# Antibody Fv variants against L-rhamnose mutarotase

The target was L-rhamnose mutarotase.

Target sequence: MQRVCFLLKVRRDRIAEYRERHAAVWPEMCEALSATGWHNYSLFLRDDGLLVGYLETEDFAAARSGMEATEVNARWQAEMGPLFESLDGDRPDEAMKPLTEVFHLA

Starting Fv: VH: EVQLVQSGAEVKKPGASVKVSCKASGYTFGHDSFHWVRQAPGQGLEWIGGILPKYGRIVYRRKFQGRVTMTADTSTSTVYMELSSLRSEDTAVYYCARWLAKTHKLVWGQGTLVTVSS VL: DVQVTQSPSSLSASVGDRVTITCRSSQSIFLPFSANTFSWYLHKPGKAPQLLIYETSNRASGVPDRFSGSGSGTDFTLTISSLQPEDFATYYCMQKSSQRLTFGQGTKVEIK

All structures and binding outcomes described here were predicted by computation, not measured.

## The heavy-chain loops and CDR-L1

Trial 1 examined H:His31Asn, which was predicted to reduce binding (H: and L: mark the binder's heavy and light chains, target residues have no prefix, and each chain is numbered sequentially). Neither Fv could be placed reliably on the target, so no contacts explained the loss. The starting Fv remained the working design.

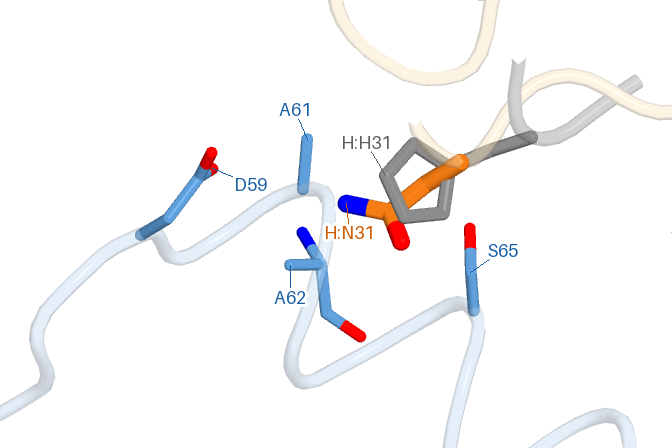
H:His31Asn near Asp59, Ala62 and Ser65, with the old side chain gray, the new one orange and target residues blue. Here and below, any dashes link polar atoms that lie close in one sampled model; some don't hold up in repeat predictions, and the text doesn't count them.

With L:Phe30Val, in trial 2, the modelled interaction was essentially undisturbed. The valine lay against Pro92, but the starting Fv offered no dependable pose for comparison. L:Phe30 was retained.

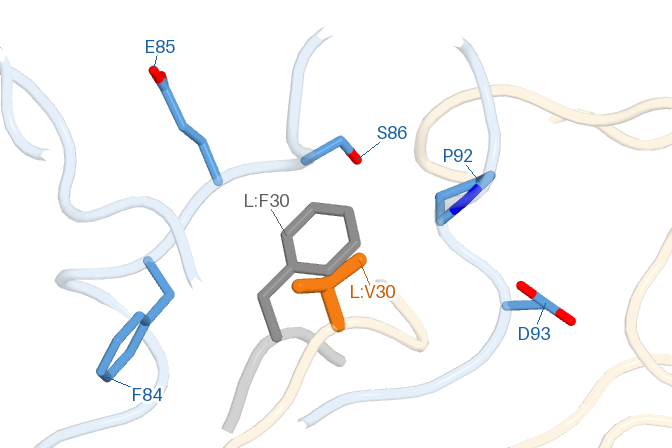
L:Phe30Val near Phe84, Pro92 and Asp93.

In trial 3, H:Leu52Tyr pushed predicted binding upward. The previously uncertain complex took on a defined pose, in which the tyrosine hydrogen-bonded to Glu68 and rested against Glu68 and Ala69. Its ring and hydroxyl probably supplied a combination of packing and polar contact that leucine could not. This variant became the working design.

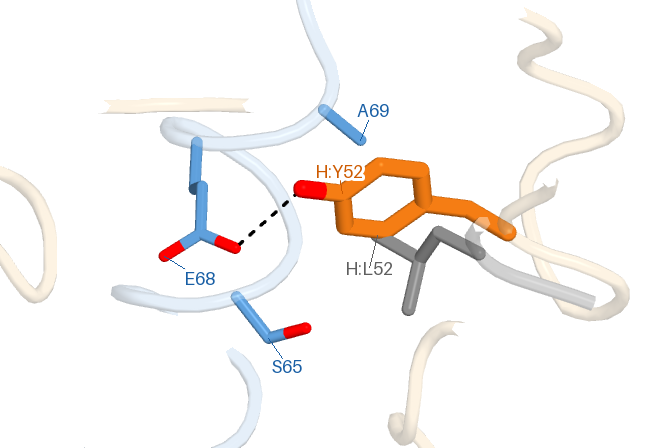
H:Leu52Tyr beside Ser65, Glu68 and Ala69.

Trial 4 tested H:Tyr55Lys/L:Phe33Tyr, and the prediction was greatly reduced binding. H:Tyr55 had hydrogen-bonded to the Ala62 backbone and covered Ser65, Gly66 and Ala69, while L:Phe33 had sat among Met29, Leu33, Trp38, Tyr41, Asn73 and Trp76. The variant had no reliable pose. Removing a ring from the helix surface or adding a hydroxyl to a largely nonpolar pocket could each have been responsible.

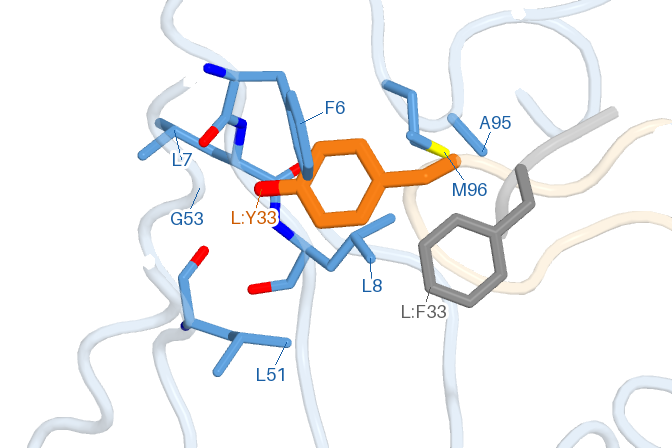
L:Phe33Tyr laid onto the earlier design's pose, near Phe6, Leu8 and Met96.

Owing to H:Tyr52Asn, in trial 5, the computed interaction was undermined. Asparagine only grazed Ser65, apparently too short to replace the tyrosine's contacts with Glu68 and Ala69. L:Ser34 and L:Ala35 also lost their contacts with Glu68, although L:Phe33 gained one with Gln77.

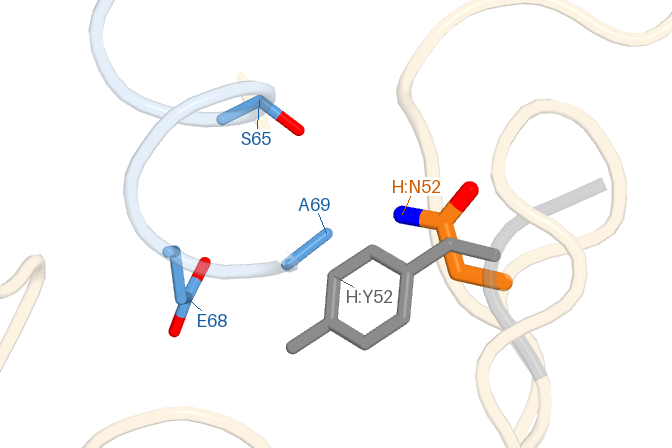
H:Tyr52Asn beside Ser65, Glu68 and Ala69.

In trial 6, H:His31Phe moved predicted binding downward. The histidine had leaned on Ala62 and hydrogen-bonded through its backbone to Ser65. The phenylalanine variant could not be positioned with confidence, leaving the cause unresolved.

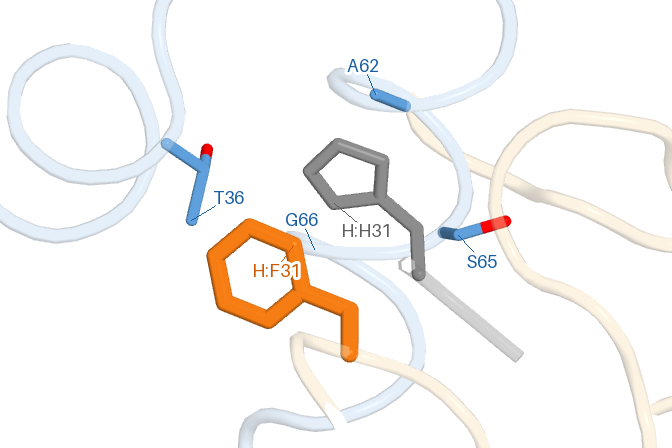
H:His31Phe near Thr36, Ala62, Ser65 and Gly66.

## The target helix around Arg64 and Glu68

Trial 7 examined L:Ser34Gly/L:Ala35Val, which was predicted to enhance binding greatly. Both positions kept their backbone hydrogen bonds, to Arg64 and Glu68 respectively, while the serine's packing against Glu68 and that of L:Thr56 against Pro92 disappeared. These contacts did not explain the gain. Flexible glycine beside β-branched valine may have suited the bound shape of the loop, but neither could be credited alone. Both entered the working design.

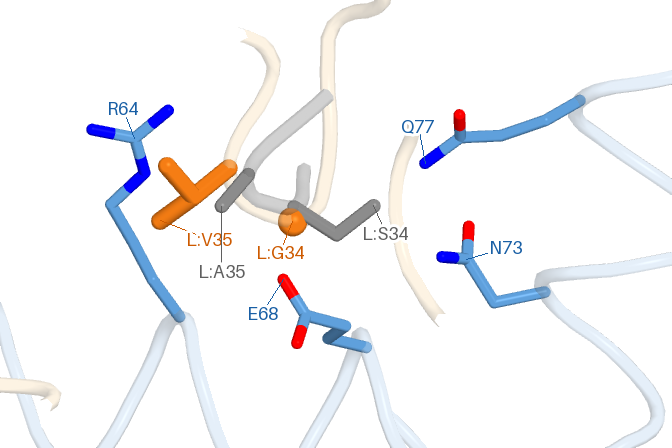
L:Ser34Gly/L:Ala35Val near Arg64, Glu68, Asn73 and Gln77.

With H:Tyr52Ala/L:Val35Glu, in trial 8, the modelled interaction was severely undermined. Alanine made no lasting contact where tyrosine had engaged Glu68 and Ala69. The glutamate kept the backbone bond to Glu68 and added a hydrogen bond to Ser65, but brought its negative charge close to that of Glu68. Lost packing and charge repulsion may both have contributed.

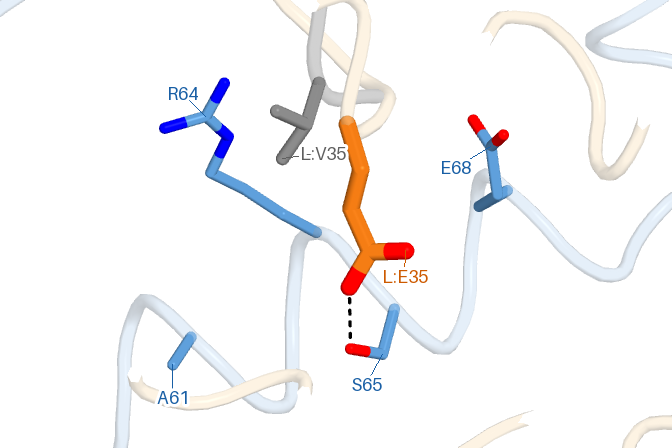
L:Val35Glu beside Arg64, Ser65 and Glu68.

In trial 9, H:His31Phe/L:Gly34Ser drove predicted binding sharply downward. The phenylalanine met Thr36, Ser65 and Gly66 but lacked the histidine's backbone bond to Ser65, whereas the serine preserved the bond to Arg64. The loss exceeded that from H:His31Phe alone, suggesting a preference for L:Gly34, although the two trials began from different designs.

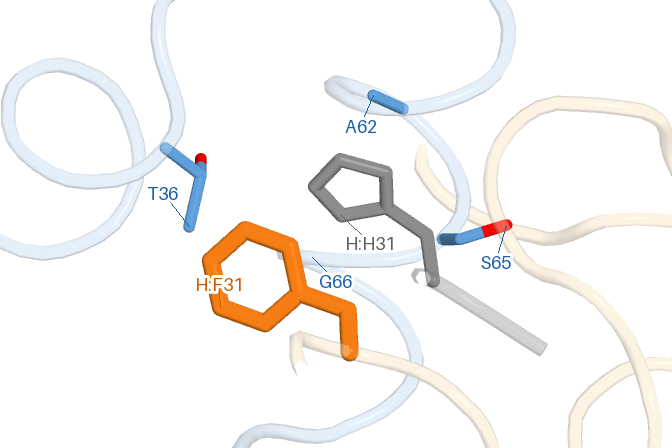
H:His31Phe with Thr36, Ala62, Ser65 and Gly66.

## CDR-L1 and the target's hydrophobic pocket

Trial 10 tested L:Phe33Pro, and the prediction was reduced binding. Proline still touched Met29, Trp38, Met67 and Asn73, but no longer reached the target's Leu33, Tyr41 or Trp76. Backbone bonds to Asn73 and Gln77 gave way to one with Arg64. The small ring probably filled this pocket less completely than phenylalanine.

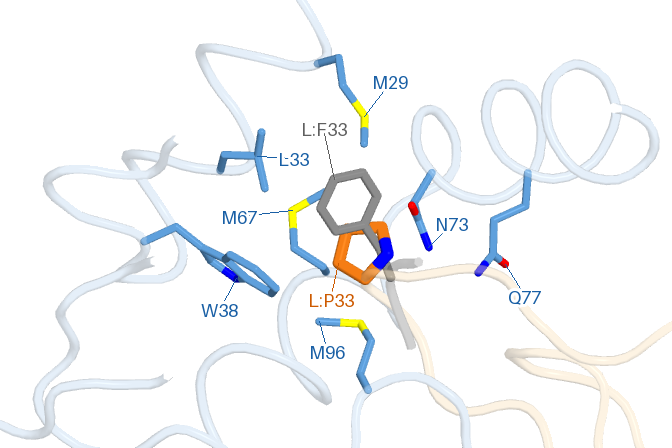
L:Phe33Pro among Met29, Leu33, Trp38 and Met67.

As a result of L:Pro32Leu, in trial 11, the computed interaction was reinforced. Proline had contacted Leu8, Phe84 and Met96; leucine kept only Phe84 but gained a backbone hydrogen bond to Gln77. L:Phe30 shifted from Glu85 and Ser86 to Leu8 and also bonded to Gln77, while the L:Phe33 backbone bonded to Arg64. Removing the proline ring freed a backbone amide and plausibly let the loop settle into these bonds. The replacement was carried forward.

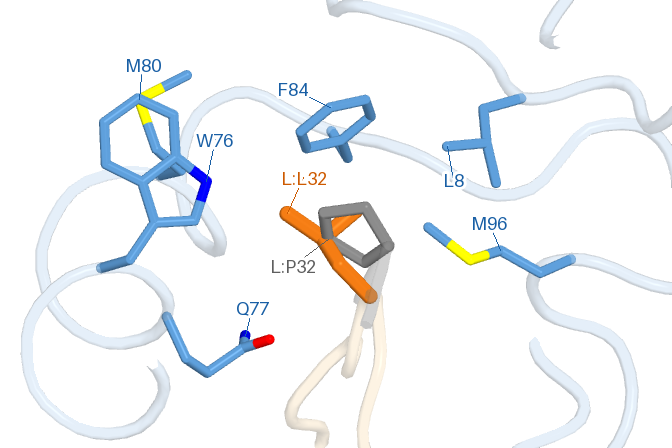
L:Pro32Leu near Leu8, Gln77, Phe84 and Met96.

In trial 12, H:Tyr52Gln/L:Leu32Ile pushed predicted binding far downward. Glutamine hydrogen-bonded to Ser65 in place of the tyrosine's contacts with Glu68 and Ala69. Isoleucine preserved the leucine's contacts and added Met80, while L:Gly73 lost its backbone bond with Asp90. The contacts made the heavy-chain replacement the likelier cause, though this trial did not separate the two.

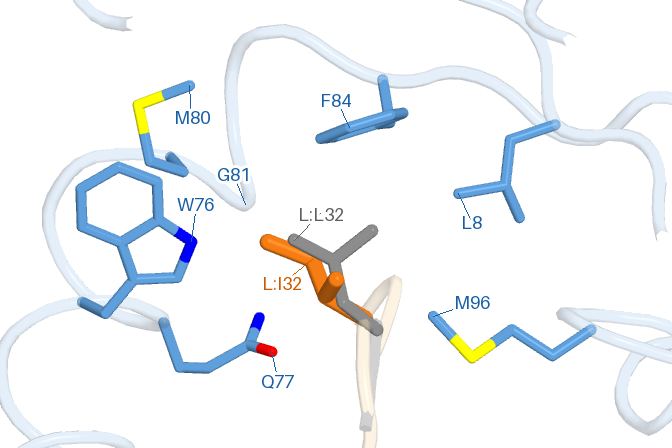
L:Leu32Ile near Gln77, Met80 and Phe84.

Trial 13 examined H:His31Trp/L:Ser28Leu, which was predicted to reduce binding. Tryptophan spread over Ala35, Thr36, Ala62 and Gly66 without the histidine's backbone bond to Ser65. Leucine lay along Arg91, Pro92 and Asp93, where serine had only brushed Asp90. L:Phe33 and L:Gly34 both lost their bonds to Arg64, so the added packing apparently failed to offset the disrupted backbone bonding.

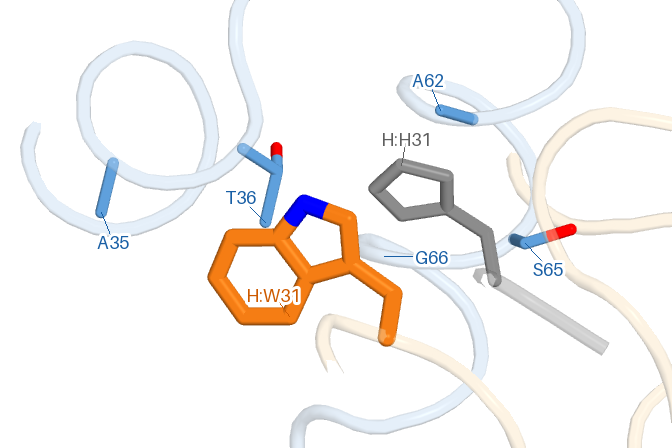
H:His31Trp near Ala35, Thr36, Ala62 and Gly66.

With L:Leu32Ile alone, in trial 14, the modelled interaction was about as strong as before. The Gln77 bond and Phe84 packing persisted, and an added contact with Met80 brought no evident benefit. Either aliphatic side chain seemed acceptable, which implicated H:Tyr52Gln in the loss in trial 12. The working design kept L:Leu32.

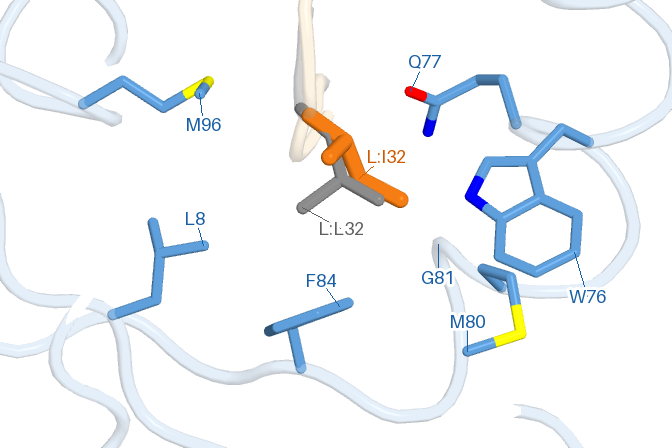
L:Leu32Ile with Trp76, Gln77, Met80 and Phe84.

## CDR-L3 and the heavy-chain contacts along the helix

In trial 15, H:His31Phe/L:Ser98Gly moved predicted binding in neither direction appreciably. Here phenylalanine preserved the histidine's backbone bond to Ser65 while contacting Asp59, Ala61, Ala62 and Ser65. Glycine, like serine, scarcely reached Glu68. The surviving bond may explain why phenylalanine was tolerated, although compensation by the glycine could not be excluded. Neither replacement was kept.

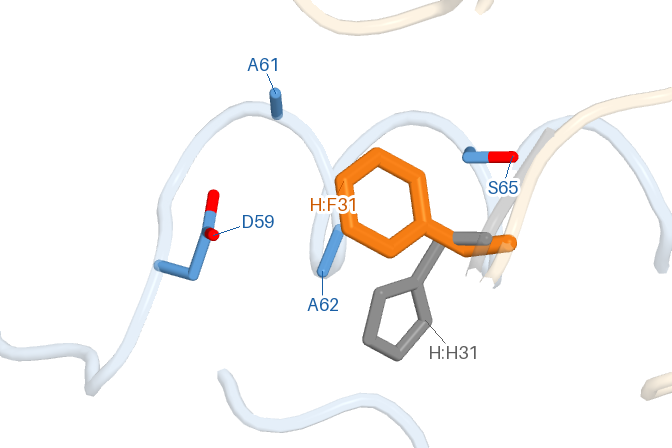
H:His31Phe beside Asp59, Ala61, Ala62 and Ser65.

Trial 16 tested H:Tyr52Glu, and the prediction was greatly reduced binding. No dependable pose remained. The replacement removed the side chain that had engaged Glu68 and Ala69, and would probably have set a carboxylate against that of Glu68.

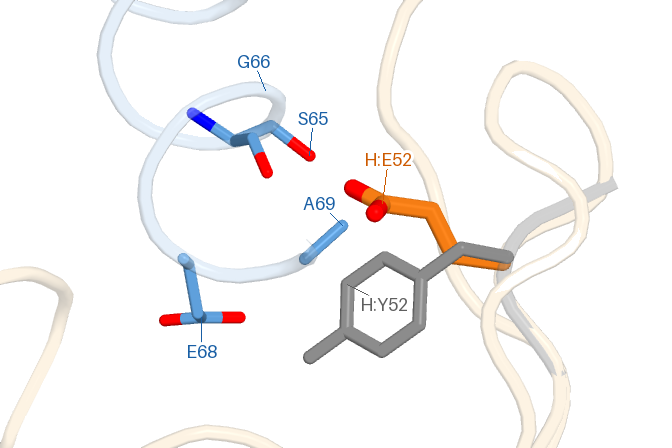
H:Tyr52Glu laid onto the earlier design's pose, near Ser65, Glu68 and Ala69.

Owing to L:Ser98Lys, in trial 17, the computed interaction was severely undermined. Serine had made only glancing contact with Glu68, and lysine did little more with Glu68 and Gln77, forming no salt bridge. Elsewhere, L:Phe33 lost its bond to Arg64 and L:Asn36 its contact with Pro92, although L:Glu55 no longer sat near the like charge of Asp93. The local contacts did not explain so large a loss, which may have reflected a disturbance of CDR-L1.

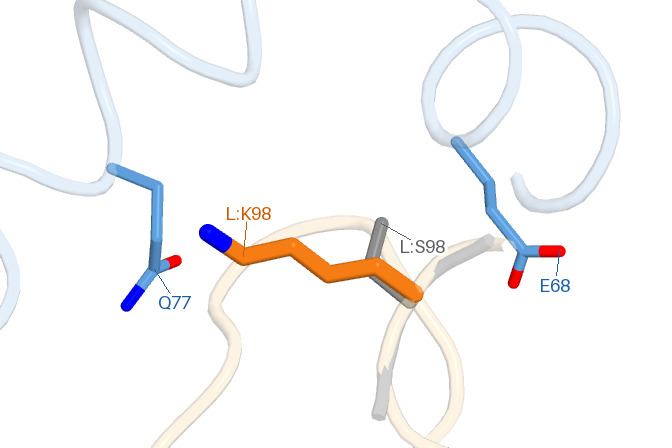
L:Ser98Lys near Glu68 and Gln77.

## The whole interface

The best design was that of trial 11, carrying H:Leu52Tyr/L:Pro32Leu/L:Ser34Gly/L:Ala35Val. It was predicted to bind far better than the starting Fv, with a confidently modelled interface.

Final Fv: VH: EVQLVQSGAEVKKPGASVKVSCKASGYTFGHDSFHWVRQAPGQGLEWIGGIYPKYGRIVYRRKFQGRVTMTADTSTSTVYMELSSLRSEDTAVYYCARWLAKTHKLVWGQGTLVTVSS VL: DVQVTQSPSSLSASVGDRVTITCRSSQSIFLLFGVNTFSWYLHKPGKAPQLLIYETSNRASGVPDRFSGSGSGTDFTLTISSLQPEDFATYYCMQKSSQRLTFGQGTKVEIK

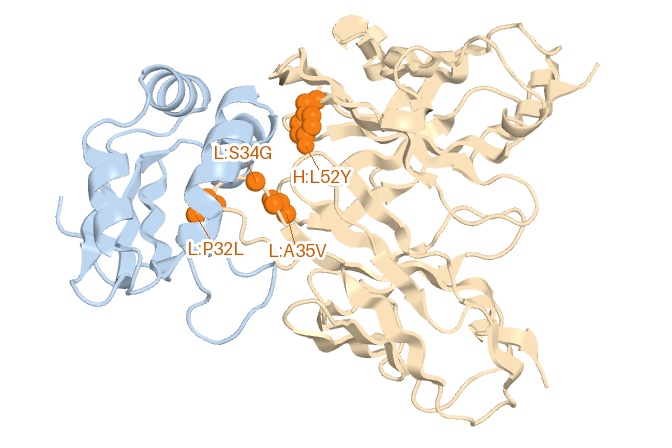
The final complex, with the target pale blue, the binder pale orange and side chains that differ from the start as orange spheres.

The predictions favored a binder that gripped the target helix around Glu68 while filling the hydrophobic pocket with CDR-L1. On the helix, they preferred the ring and hydroxyl of H:Tyr52 to every alternative tried, with H:His31 and H:Tyr55 alongside. L:Lys96, never varied, formed a salt bridge with Glu68. In CDR-L1, they favored a large nonpolar ring at L:33, leucine or isoleucine at L:32 against Phe84, and the pair L:Gly34 and L:Val35, with the loop's backbone bonded to Arg64, Glu68 and Gln77.

They disfavored proline at L:32 or L:33, lysine at L:98 and nonaromatic residues at H:52. Variants with an acidic side chain near Glu68 fared very poorly, and none that replaced H:His31 improved on its parent. Extra packing was not worth the loss of backbone hydrogen bonds to the helix.